The target is a Nif11 domain-containing protein from Bacillales.

Target sequence: MSFDDLLKELQGQKSVEEEQREASLEALFKESFMREHSRCQSFEEFLAKGNFQVSTREDIDNLPEELFDRHVARETDFPNWTSMLNTATSAHNGRA

Starting nanobody, numbered sequentially along the chain: QVQLQESGGGLVQPGGSLRLSCAASGFTSDNYELSWVRQAPGEGREWVSSIAEKWGNKYYADSVKGRFTIARDNVKNTLYLLMDSLKSDDTAVYYCAKEDLGAWPSDDETYWGQGTQVTVSS

A model of the two together, with the target as the first chain:
């Protein structure tokens, strides 16, 4: 067990988990973002239109990459999921 | 008027190659997607490959990636599917499809060809 591992266990706090967490899909893809960048009114509509079963960011990792990238390119002004995610993340982090 | 006509199907042995063509006409916008979709006997339609006009990106189903290549000749208005290393599981009717991606609110329309039969038989 490394010293860093021991520190994480001792800190075992929600604040450490919050610092390590990426923003949720709900936080990144608000209706304002979706209206600006897509043909959809919400991220839930975007997912439903493609018949994707997604609740968490980890669920997207399990999707067929080509099919999801195609869906992004069809419905949004992004060429793929990585671009969409990066832009949403930057917009989220840039809010003051 | 959008018109799509497939050709190039046939009977081929496993490991063989075919090139499918789709003559397309009647395009009215620059925001559309062209696709190959196949239907094996007794099964639903399975998406194979697409090319998006807006980005030029090409997409492949996992089952065909590395074996099939989608290409478009804009001068001839022809969509191609180059199929290599064919397997019996590739036996299907192959359809060419065009989807116009309209502005919001979307009134997307999908146009289908008549299909061309590909049979991979040992």
């Amino acid at each position: 067990m490394s010293f860093d591992d021991l520190l994480k266990e001792l800190q075992g706090q929600k604040s450490v988990e919050e610092e390590q967490r990426e923003a949720s899909l709900e936080a990144l893809f608000k209706e304002s973002f979706m209206r600006e960048h897509s043909r959809c009114q919400s991220f839930e509509e975007f997912l439903a239109k493609g018949n994707f079963q997604v609740s968490t960011r980890e669920d997207i990792d399990n999707l067929p990459e080509e099919l999801f990238d195609r869906h992004v390119a069809r419905e949004t002004d992004f060429p793929n999921w990585t671009s969409m995610l990066n832009t949403a993340t930057s917009a989220h982090n840039g809010r003051a | 008027q959008v018109q799509l006509q497939e050709s190039g199907g046939g009977l081929v042995q496993p490991g063989g190659s075919l090139r499918l063509s789709c003559a397309a006409s009647g395009f009215t916008s620059d925001n559309y997607e062209l696709s190959w979709v196949r239907q094996a006997p007794g099964e639903g339609r399975e998406w194979v490959s697409s090319i998006a006009e807006k980005w030029g990106n090409k997409y492949y189903a996992d089952s065909v990636k590395g074996r099939f290549t989608i290409a478009r000749d804009n001068v001839k208005n022809t969509l191609y599917l180059l199929m290599d290393s064919l397997k019996s599981d590739d036996t299907a009717v192959y359809y060419c499809a065009k989807e116009d991606l309209g502005a919001w609110p979307s009134d997307d329309e999908t146009y289908w060809g008549q299909g061309t039969q590909v049979t991979v038989s040992s």

Both the structures and the effect of each substitution are inferred from computational predictions, not measured.

L101Y, in the binder's CDR3, is expected to reduce affinity. Leu101 rests against target Arg39 and Arg74, whereas the tyrosine mutant cannot be placed reliably on the target. A compact aliphatic side chain may fit between these arginines better than a rigid ring. The starting nanobody remains the parent sequence.

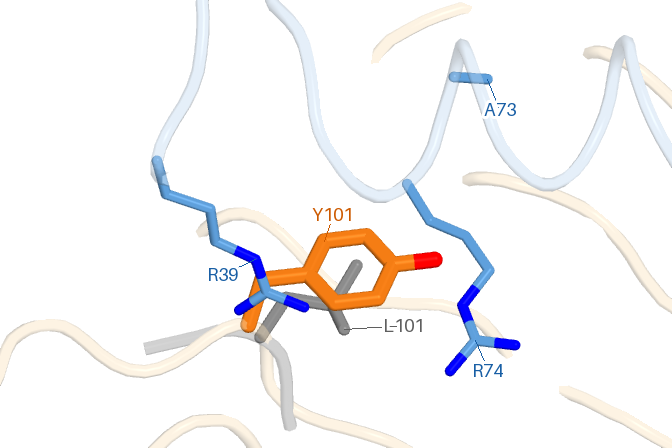
L101Y beside target Arg39, Ala73 and Arg74, with the old side chain in gray, the new one in orange and target residues in blue. In every panel, a dashed line is a polar contact in that particular model; the text follows the consensus of the predictions, so the two can differ.

With S50D/W55Y/G102N, spanning CDR2 and CDR3, computed binding goes down. In the parent sequence, Ser50 hydrogen-bonds to target Arg70, Trp55 covers target Ala73, Asp77, Phe78 and Pro79, and the Gly102 backbone bonds to target Arg39. The mutant has no dependable binding geometry, and the loss cannot be assigned to any one substitution.

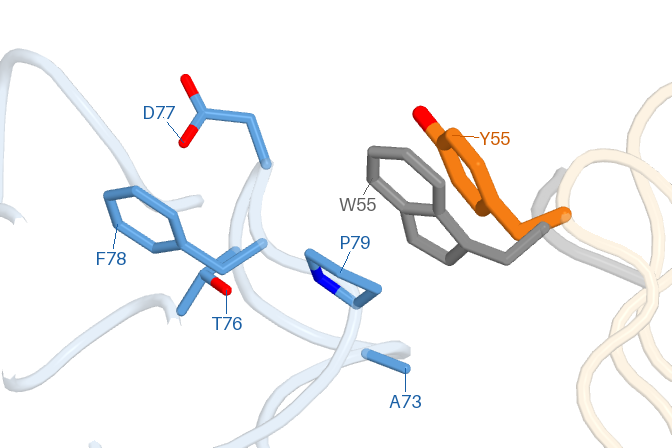
W55Y overlaid on the earlier pose, near target Ala73, Asp77, Phe78 and Pro79.

W55E alone is also expected to hurt. The indole that lay over target Ala73, Phe78 and Pro79 gives way to a carboxylate, and the docking becomes uncertain. Because this patch is partly nonpolar and includes target Asp77, a negative charge is plausibly unwelcome there.

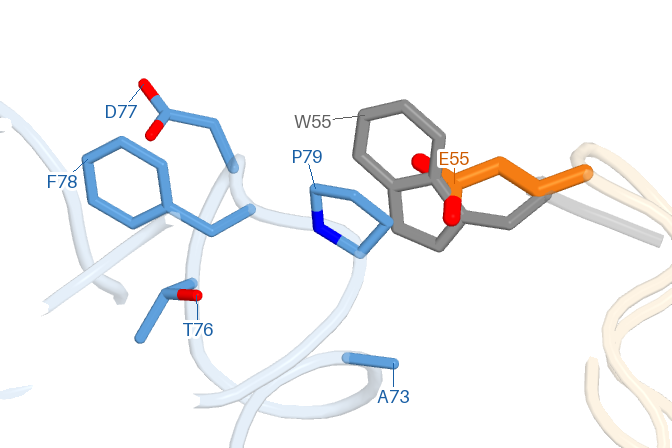
W55E superimposed on the earlier pose, with target Ala73 and Thr76 through Pro79.

N31S/W104R/D108S leaves computed binding about the same. Binder position 31, in CDR1, makes no lasting contact either way. In CDR3, Arg104 keeps the hydrogen bond to the backbone of target Arg39 and trades tryptophan's packing on Arg39 and Cys40 for contact with Gln41 and a salt bridge to Glu45. Binder Ser108 offers target Arg39 a hydrogen bond in place of a salt bridge. Gains and losses may cancel, and the mutant is not kept.

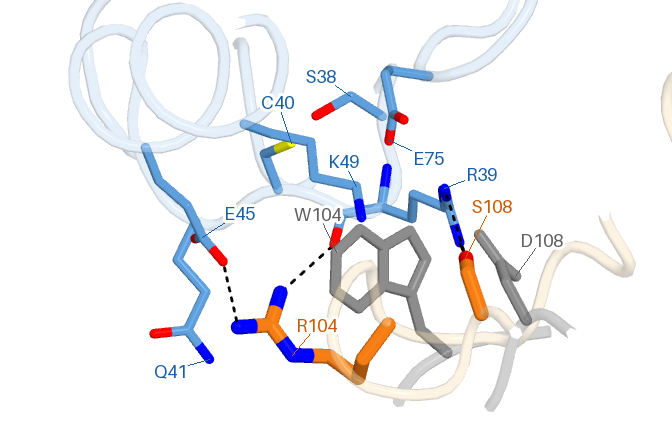
W104R and D108S among target Arg39, Cys40, Gln41, Glu45, Lys49 and Glu75.

The modelled interface deteriorates with Y59D, in CDR2. Binder Tyr59 lies along target Asp69 and Arg70 and hydrogen-bonds to the backbone of Pro79; with aspartate, no convincing complex emerges. Losing the ring and placing an acid near target Asp69 could both contribute.

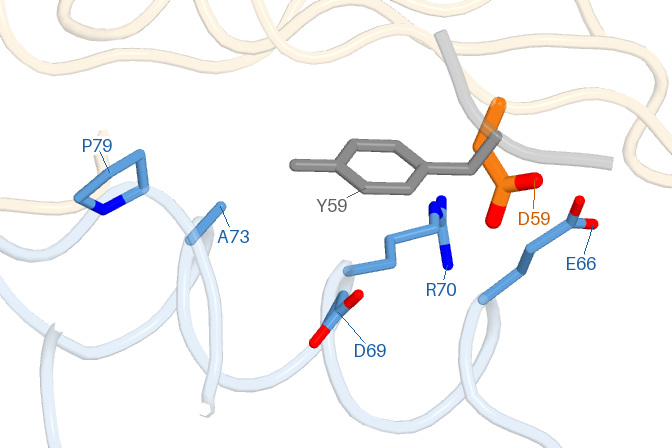
Y59D with target Glu66, Asp69, Arg70, Ala73 and Pro79.

W104R on its own is expected to enhance affinity. As before, binder Arg104 retains the bond to the target Arg39 backbone, meets Gln41 and pairs with Glu45. A long, positive side chain seems to suit this acidic spot better than an indole. Elsewhere, binder Lys54 gains a hydrogen bond to the target Thr76 backbone and binder Glu99 a salt bridge to target Lys49, while binder Asn57 releases target Pro79. This mutant becomes the parent sequence.

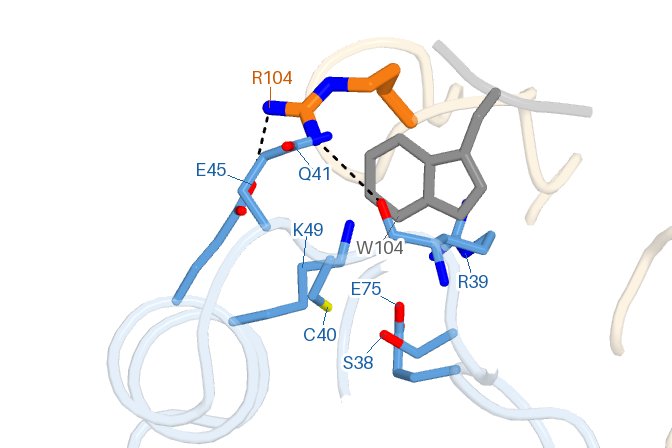
W104R near target Arg39, Cys40, Gln41 and Glu45.

A103D makes no appreciable difference to predicted affinity. Like the alanine it replaces, the CDR3 aspartate only grazes target Arg39 and forms no salt bridge with it. The parent sequence keeps Ala103.

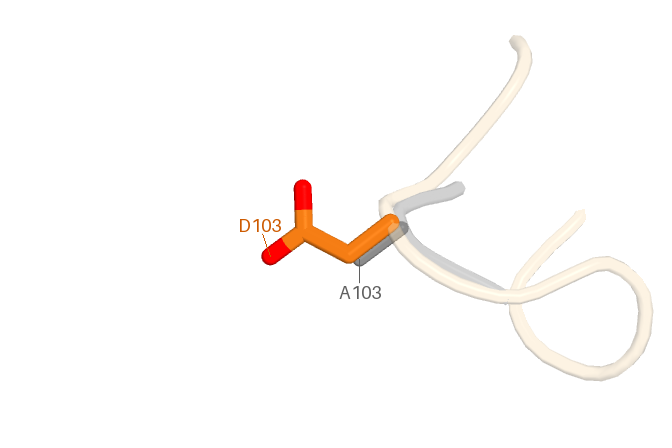
A103D, with no target residue close enough to be drawn.

Computed binding goes down sharply with K54Y. In CDR2, Lys54 donates a hydrogen bond to the backbone of target Thr76, and the mutant lacks a well-defined position on the target. A stiff aromatic side chain probably cannot reproduce the way a flexible amine reaches that carbonyl.

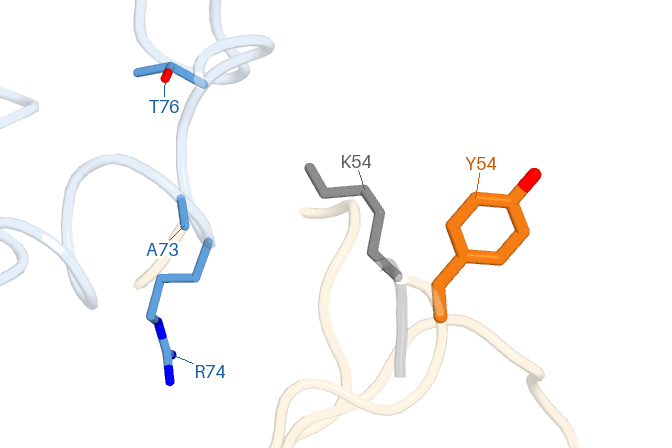
K54Y laid onto the earlier pose, beside target Ala73, Arg74 and Thr76.

D108S is expected to reduce affinity. Binder Asp108 forms salt bridges with target Arg39, Lys49 and Arg74, whereas serine retains only a hydrogen bond to Arg39; binder Glu99 also loses target Lys49. Attraction to this basic cluster apparently outweighs repulsion from nearby target Glu75, so aspartate stays. The result suggests that D108S masked the benefit of W104R in the earlier triple mutant.

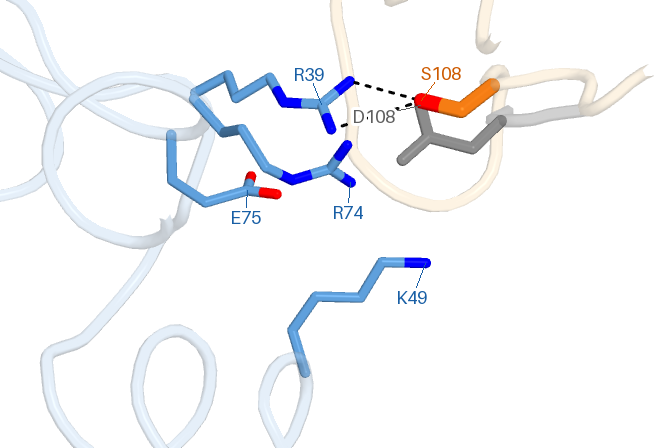
D108S amid target Arg39, Lys49, Arg74 and Glu75.

With A103V, computed binding holds roughly steady. The branched side chain still only brushes target Arg39, so its extra nonpolar surface seems to go unused. Binder Leu101 loses its contact with that arginine at no evident cost, and valine is not adopted.

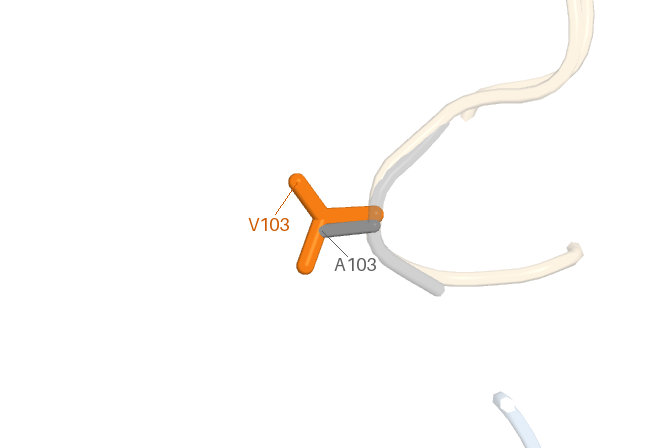
A103V, with no target residue within drawing distance.

The modelled interface improves with A52I. Ala52, in CDR2, has no persistent partner, but isoleucine reaches target Arg70, Ala73 and Arg74. The larger side chain likely fills space against this helix, where the alanine methyl and the arginine stems offer nonpolar surface. Binder Tyr59 gains a bond to the target Pro79 backbone, although binder Ser50 loses its bond to Arg70. A52I joins W104R in the parent sequence.

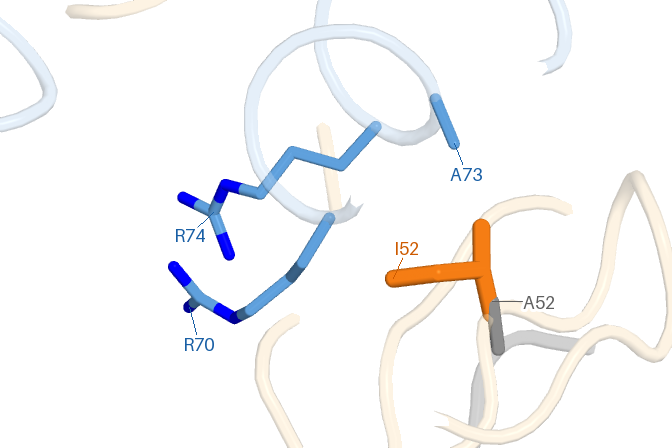
A52I facing target Arg70, Ala73 and Arg74.

P105E is expected to hurt. Pro105, in CDR3, nestles against target Arg39, Cys40, Glu45 and Lys49, and its backbone hydrogen-bonds to Lys49. Glutamate maintains none of these contacts, despite the positive charges nearby. Proline may supply both a snug shape and a restraint on the loop, and target Glu45 may repel the new acid.

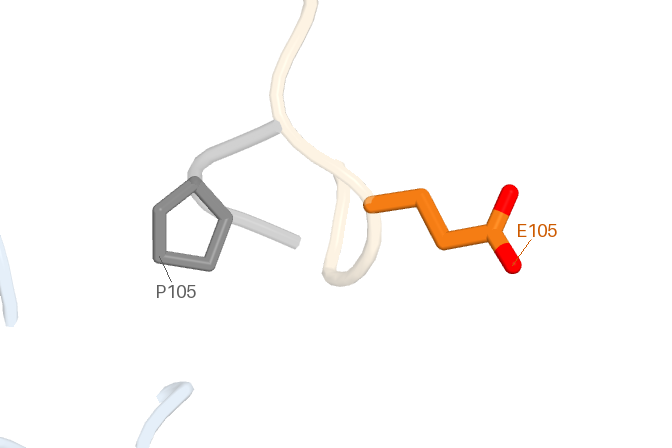
P105E, with the old binder laid onto the new pose and no target residue near enough to show.

A103L is expected neither to help nor to hurt. Leucine, like alanine, makes only glancing contact with target Arg39. Together with the aspartate and valine mutants, this suggests that the side chain at binder position 103 matters little in this pose. The parent sequence is unchanged.

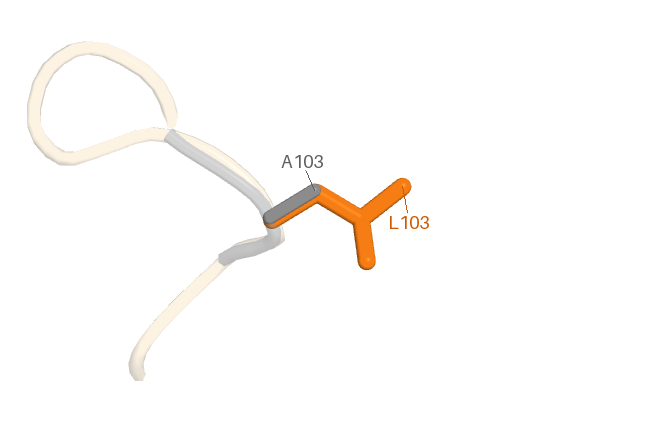
A103L, without any target residue close enough to appear.

W55M/E99W/P105Y is expected to reduce affinity greatly. It removes the Trp55 ring from the patch around target Ala73, the Glu99 charge that pairs with target Lys49 and Arg74, and the Pro105 ring seated by target Arg39 and Cys40. No reliable complex is predicted. Crowding by the new CDR3 aromatics is possible, but the individual effects cannot be separated.

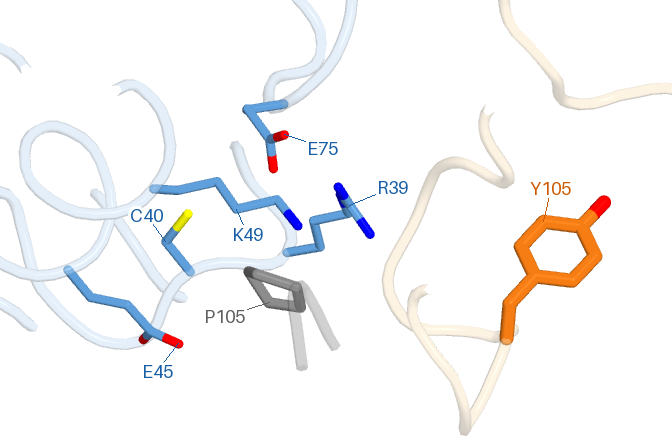
P105Y overlaid on the earlier pose, near target Arg39, Cys40, Glu45 and Lys49.

With E33M/Y59F/D108L, the modelled interface deteriorates severely. The binder gives up the Glu33 salt bridges to target Arg70 and Arg74, the Tyr59 hydroxyl that bonds to target Pro79, and the Asp108 salt bridges to target Arg39, Lys49 and Arg74. Its placement becomes unresolved, consistent with nonpolar groups being a poor match for so charged a surface.

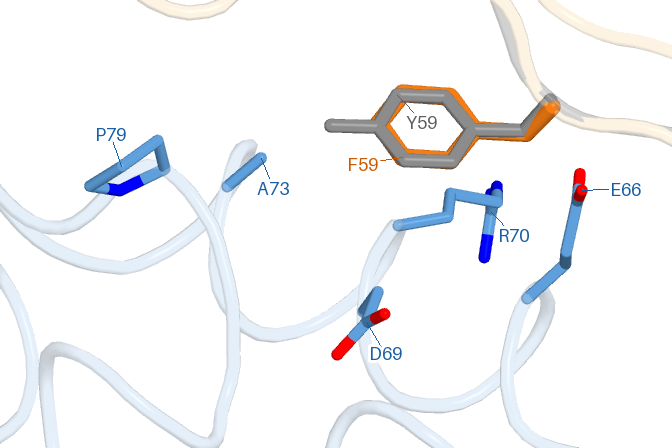
Y59F superimposed on the earlier pose, with target Asp69, Arg70, Ala73 and Pro79.

E33Y, in CDR1, sends computed binding down steeply. Glu33 bridges target Arg70 and Arg74, which lie a helical turn apart, and the tyrosine mutant finds no settled orientation. A neutral ring cannot balance those charges and may also be too bulky, so a carboxylate appears important here.

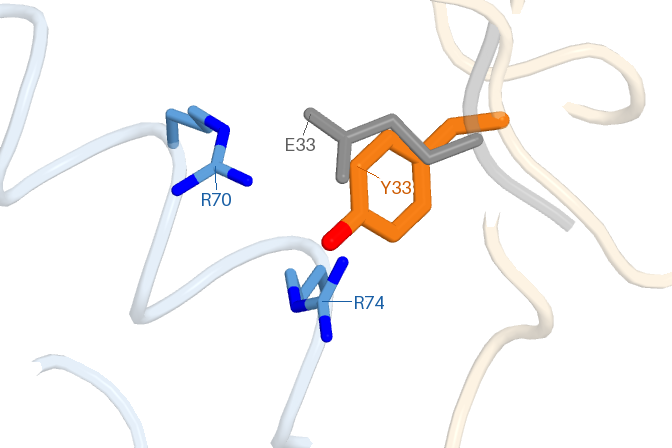
E33Y laid onto the earlier pose, beside target Arg70 and Arg74.

Predicted affinity is essentially unchanged by E99Y, in CDR3. Salt bridges to target Lys49 and Arg74 give way to tyrosine packing against Arg74. Binder Ser50 regains its bond to target Arg70, while binder Asp108 loses its pairing with Arg74. The new contacts may offset the lost ones, making this acid more replaceable than binder Glu33. Glu99 nevertheless stays in the parent sequence.

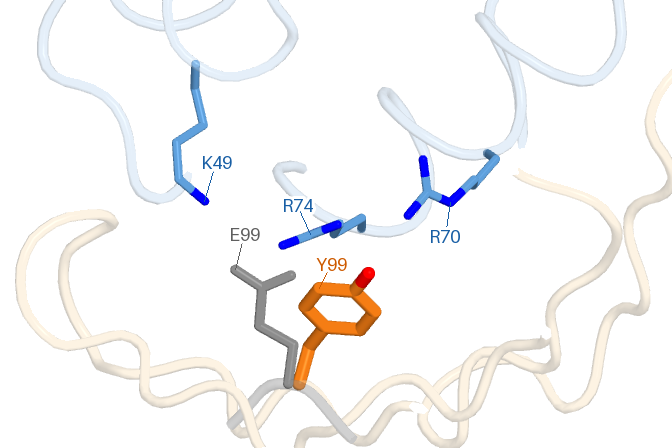
E99Y with target Lys49, Arg70 and Arg74.

Computed binding goes up with I52L/E53D/W55N, all in CDR2. Leu52 keeps contact with target Ala73 and Arg74 but not Arg70, binder position 53 stays unengaged, and Asn55 merely skims target Ala73 where tryptophan covered a broad patch. Binder Lys54 adds a hydrogen bond to the Ala73 backbone, while binder Tyr59 loses its bond to target Pro79. These contacts do not readily explain the gain, though they show that Trp55 is dispensable in this setting. The substitutions are carried forward together.

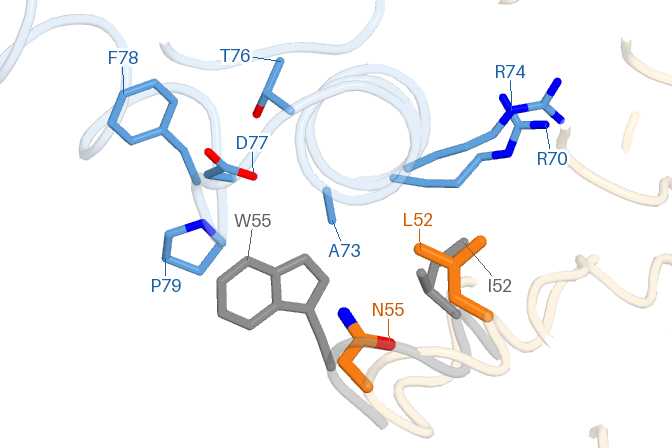
W55N and I52L near target Arg70, Ala73, Arg74 and Thr76 through Pro79.

E99D/D100F/A103L is expected to hurt considerably. The shorter Asp99 loses the salt bridges to target Lys49 and Arg74, and the binder shifts. In the new pose, the backbone of binder Phe100, a previously unengaged position, bonds to target Arg70 and Arg74, and binder Leu103 meets target Gly50 and Leu67. Meanwhile, binder Leu101, Gly102 and Arg104 each lose a contact with target Arg39, which may account for the decline. A103L alone was tolerated, so suspicion falls on the other substitutions or their combination.

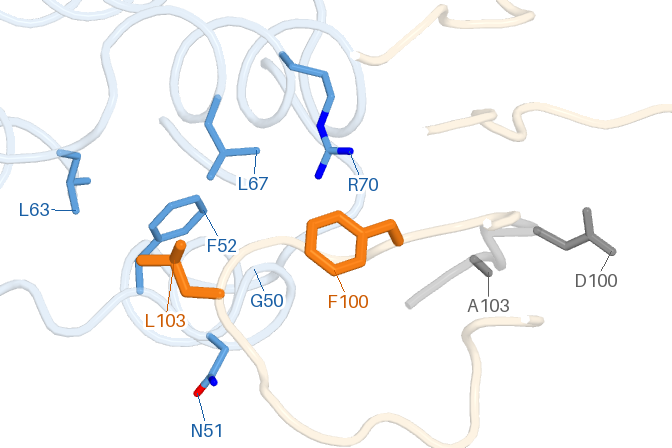
A103L and D100F near target Gly50, Leu67 and Arg70, with the old binder laid onto the new pose.

The best design carries A52L/E53D/W55N/W104R relative to the starting nanobody. Its interface is confidently modelled, and its computed binding is far better than at the start.

Final sequence: QVQLQESGGGLVQPGGSLRLSCAASGFTSDNYELSWVRQAPGEGREWVSSILDKNGNKYYADSVKGRFTIARDNVKNTLYLLMDSLKSDDTAVYYCAKEDLGARPSDDETYWGQGTQVTVSS

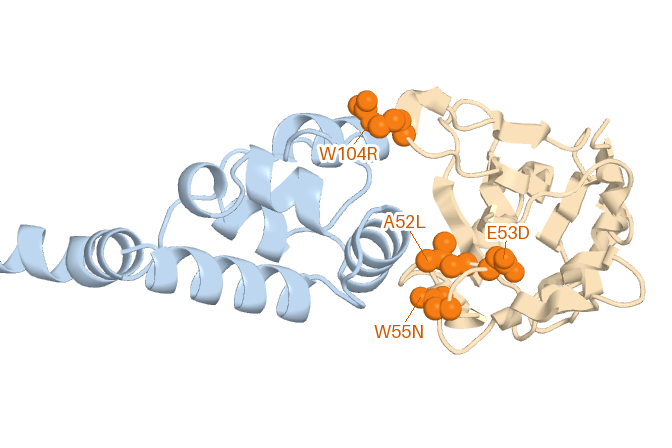
The whole final complex, with the target in pale blue, the binder in pale orange and side chains that differ from the start as orange spheres.

The predictions favor a binder that meets the target's basic residues with well-placed acids: Glu33 for target Arg70 and Arg74, and Asp108 for target Arg39, Lys49 and Arg74. Binder Glu99 joins this network, although tyrosine does about as well there. Positive side chains are preferred at binder position 104, where arginine reaches target Glu45, and at 54, where lysine bonds to the target backbone.

Around these charges, the predictions favor compact nonpolar binder residues: leucine or isoleucine at 52 against the target helix, and Leu101 and Pro105 beside target Arg39, which the Gly102 backbone also holds. Binder Tyr59 lies on target Arg70. Framework Trp47, Tyr60 and Lys65 complete the interface around target Glu66, Leu67 and Arg70, although they were not varied.

Substitutions to avoid in the binder include tyrosine at 33, 54 or 101, acids at 55, 59 or 105, loss of the charge at 108, and CDR3 combinations that draw the loop away from target Arg39. Position 103 tolerates varied side chains but offers no predicted gain.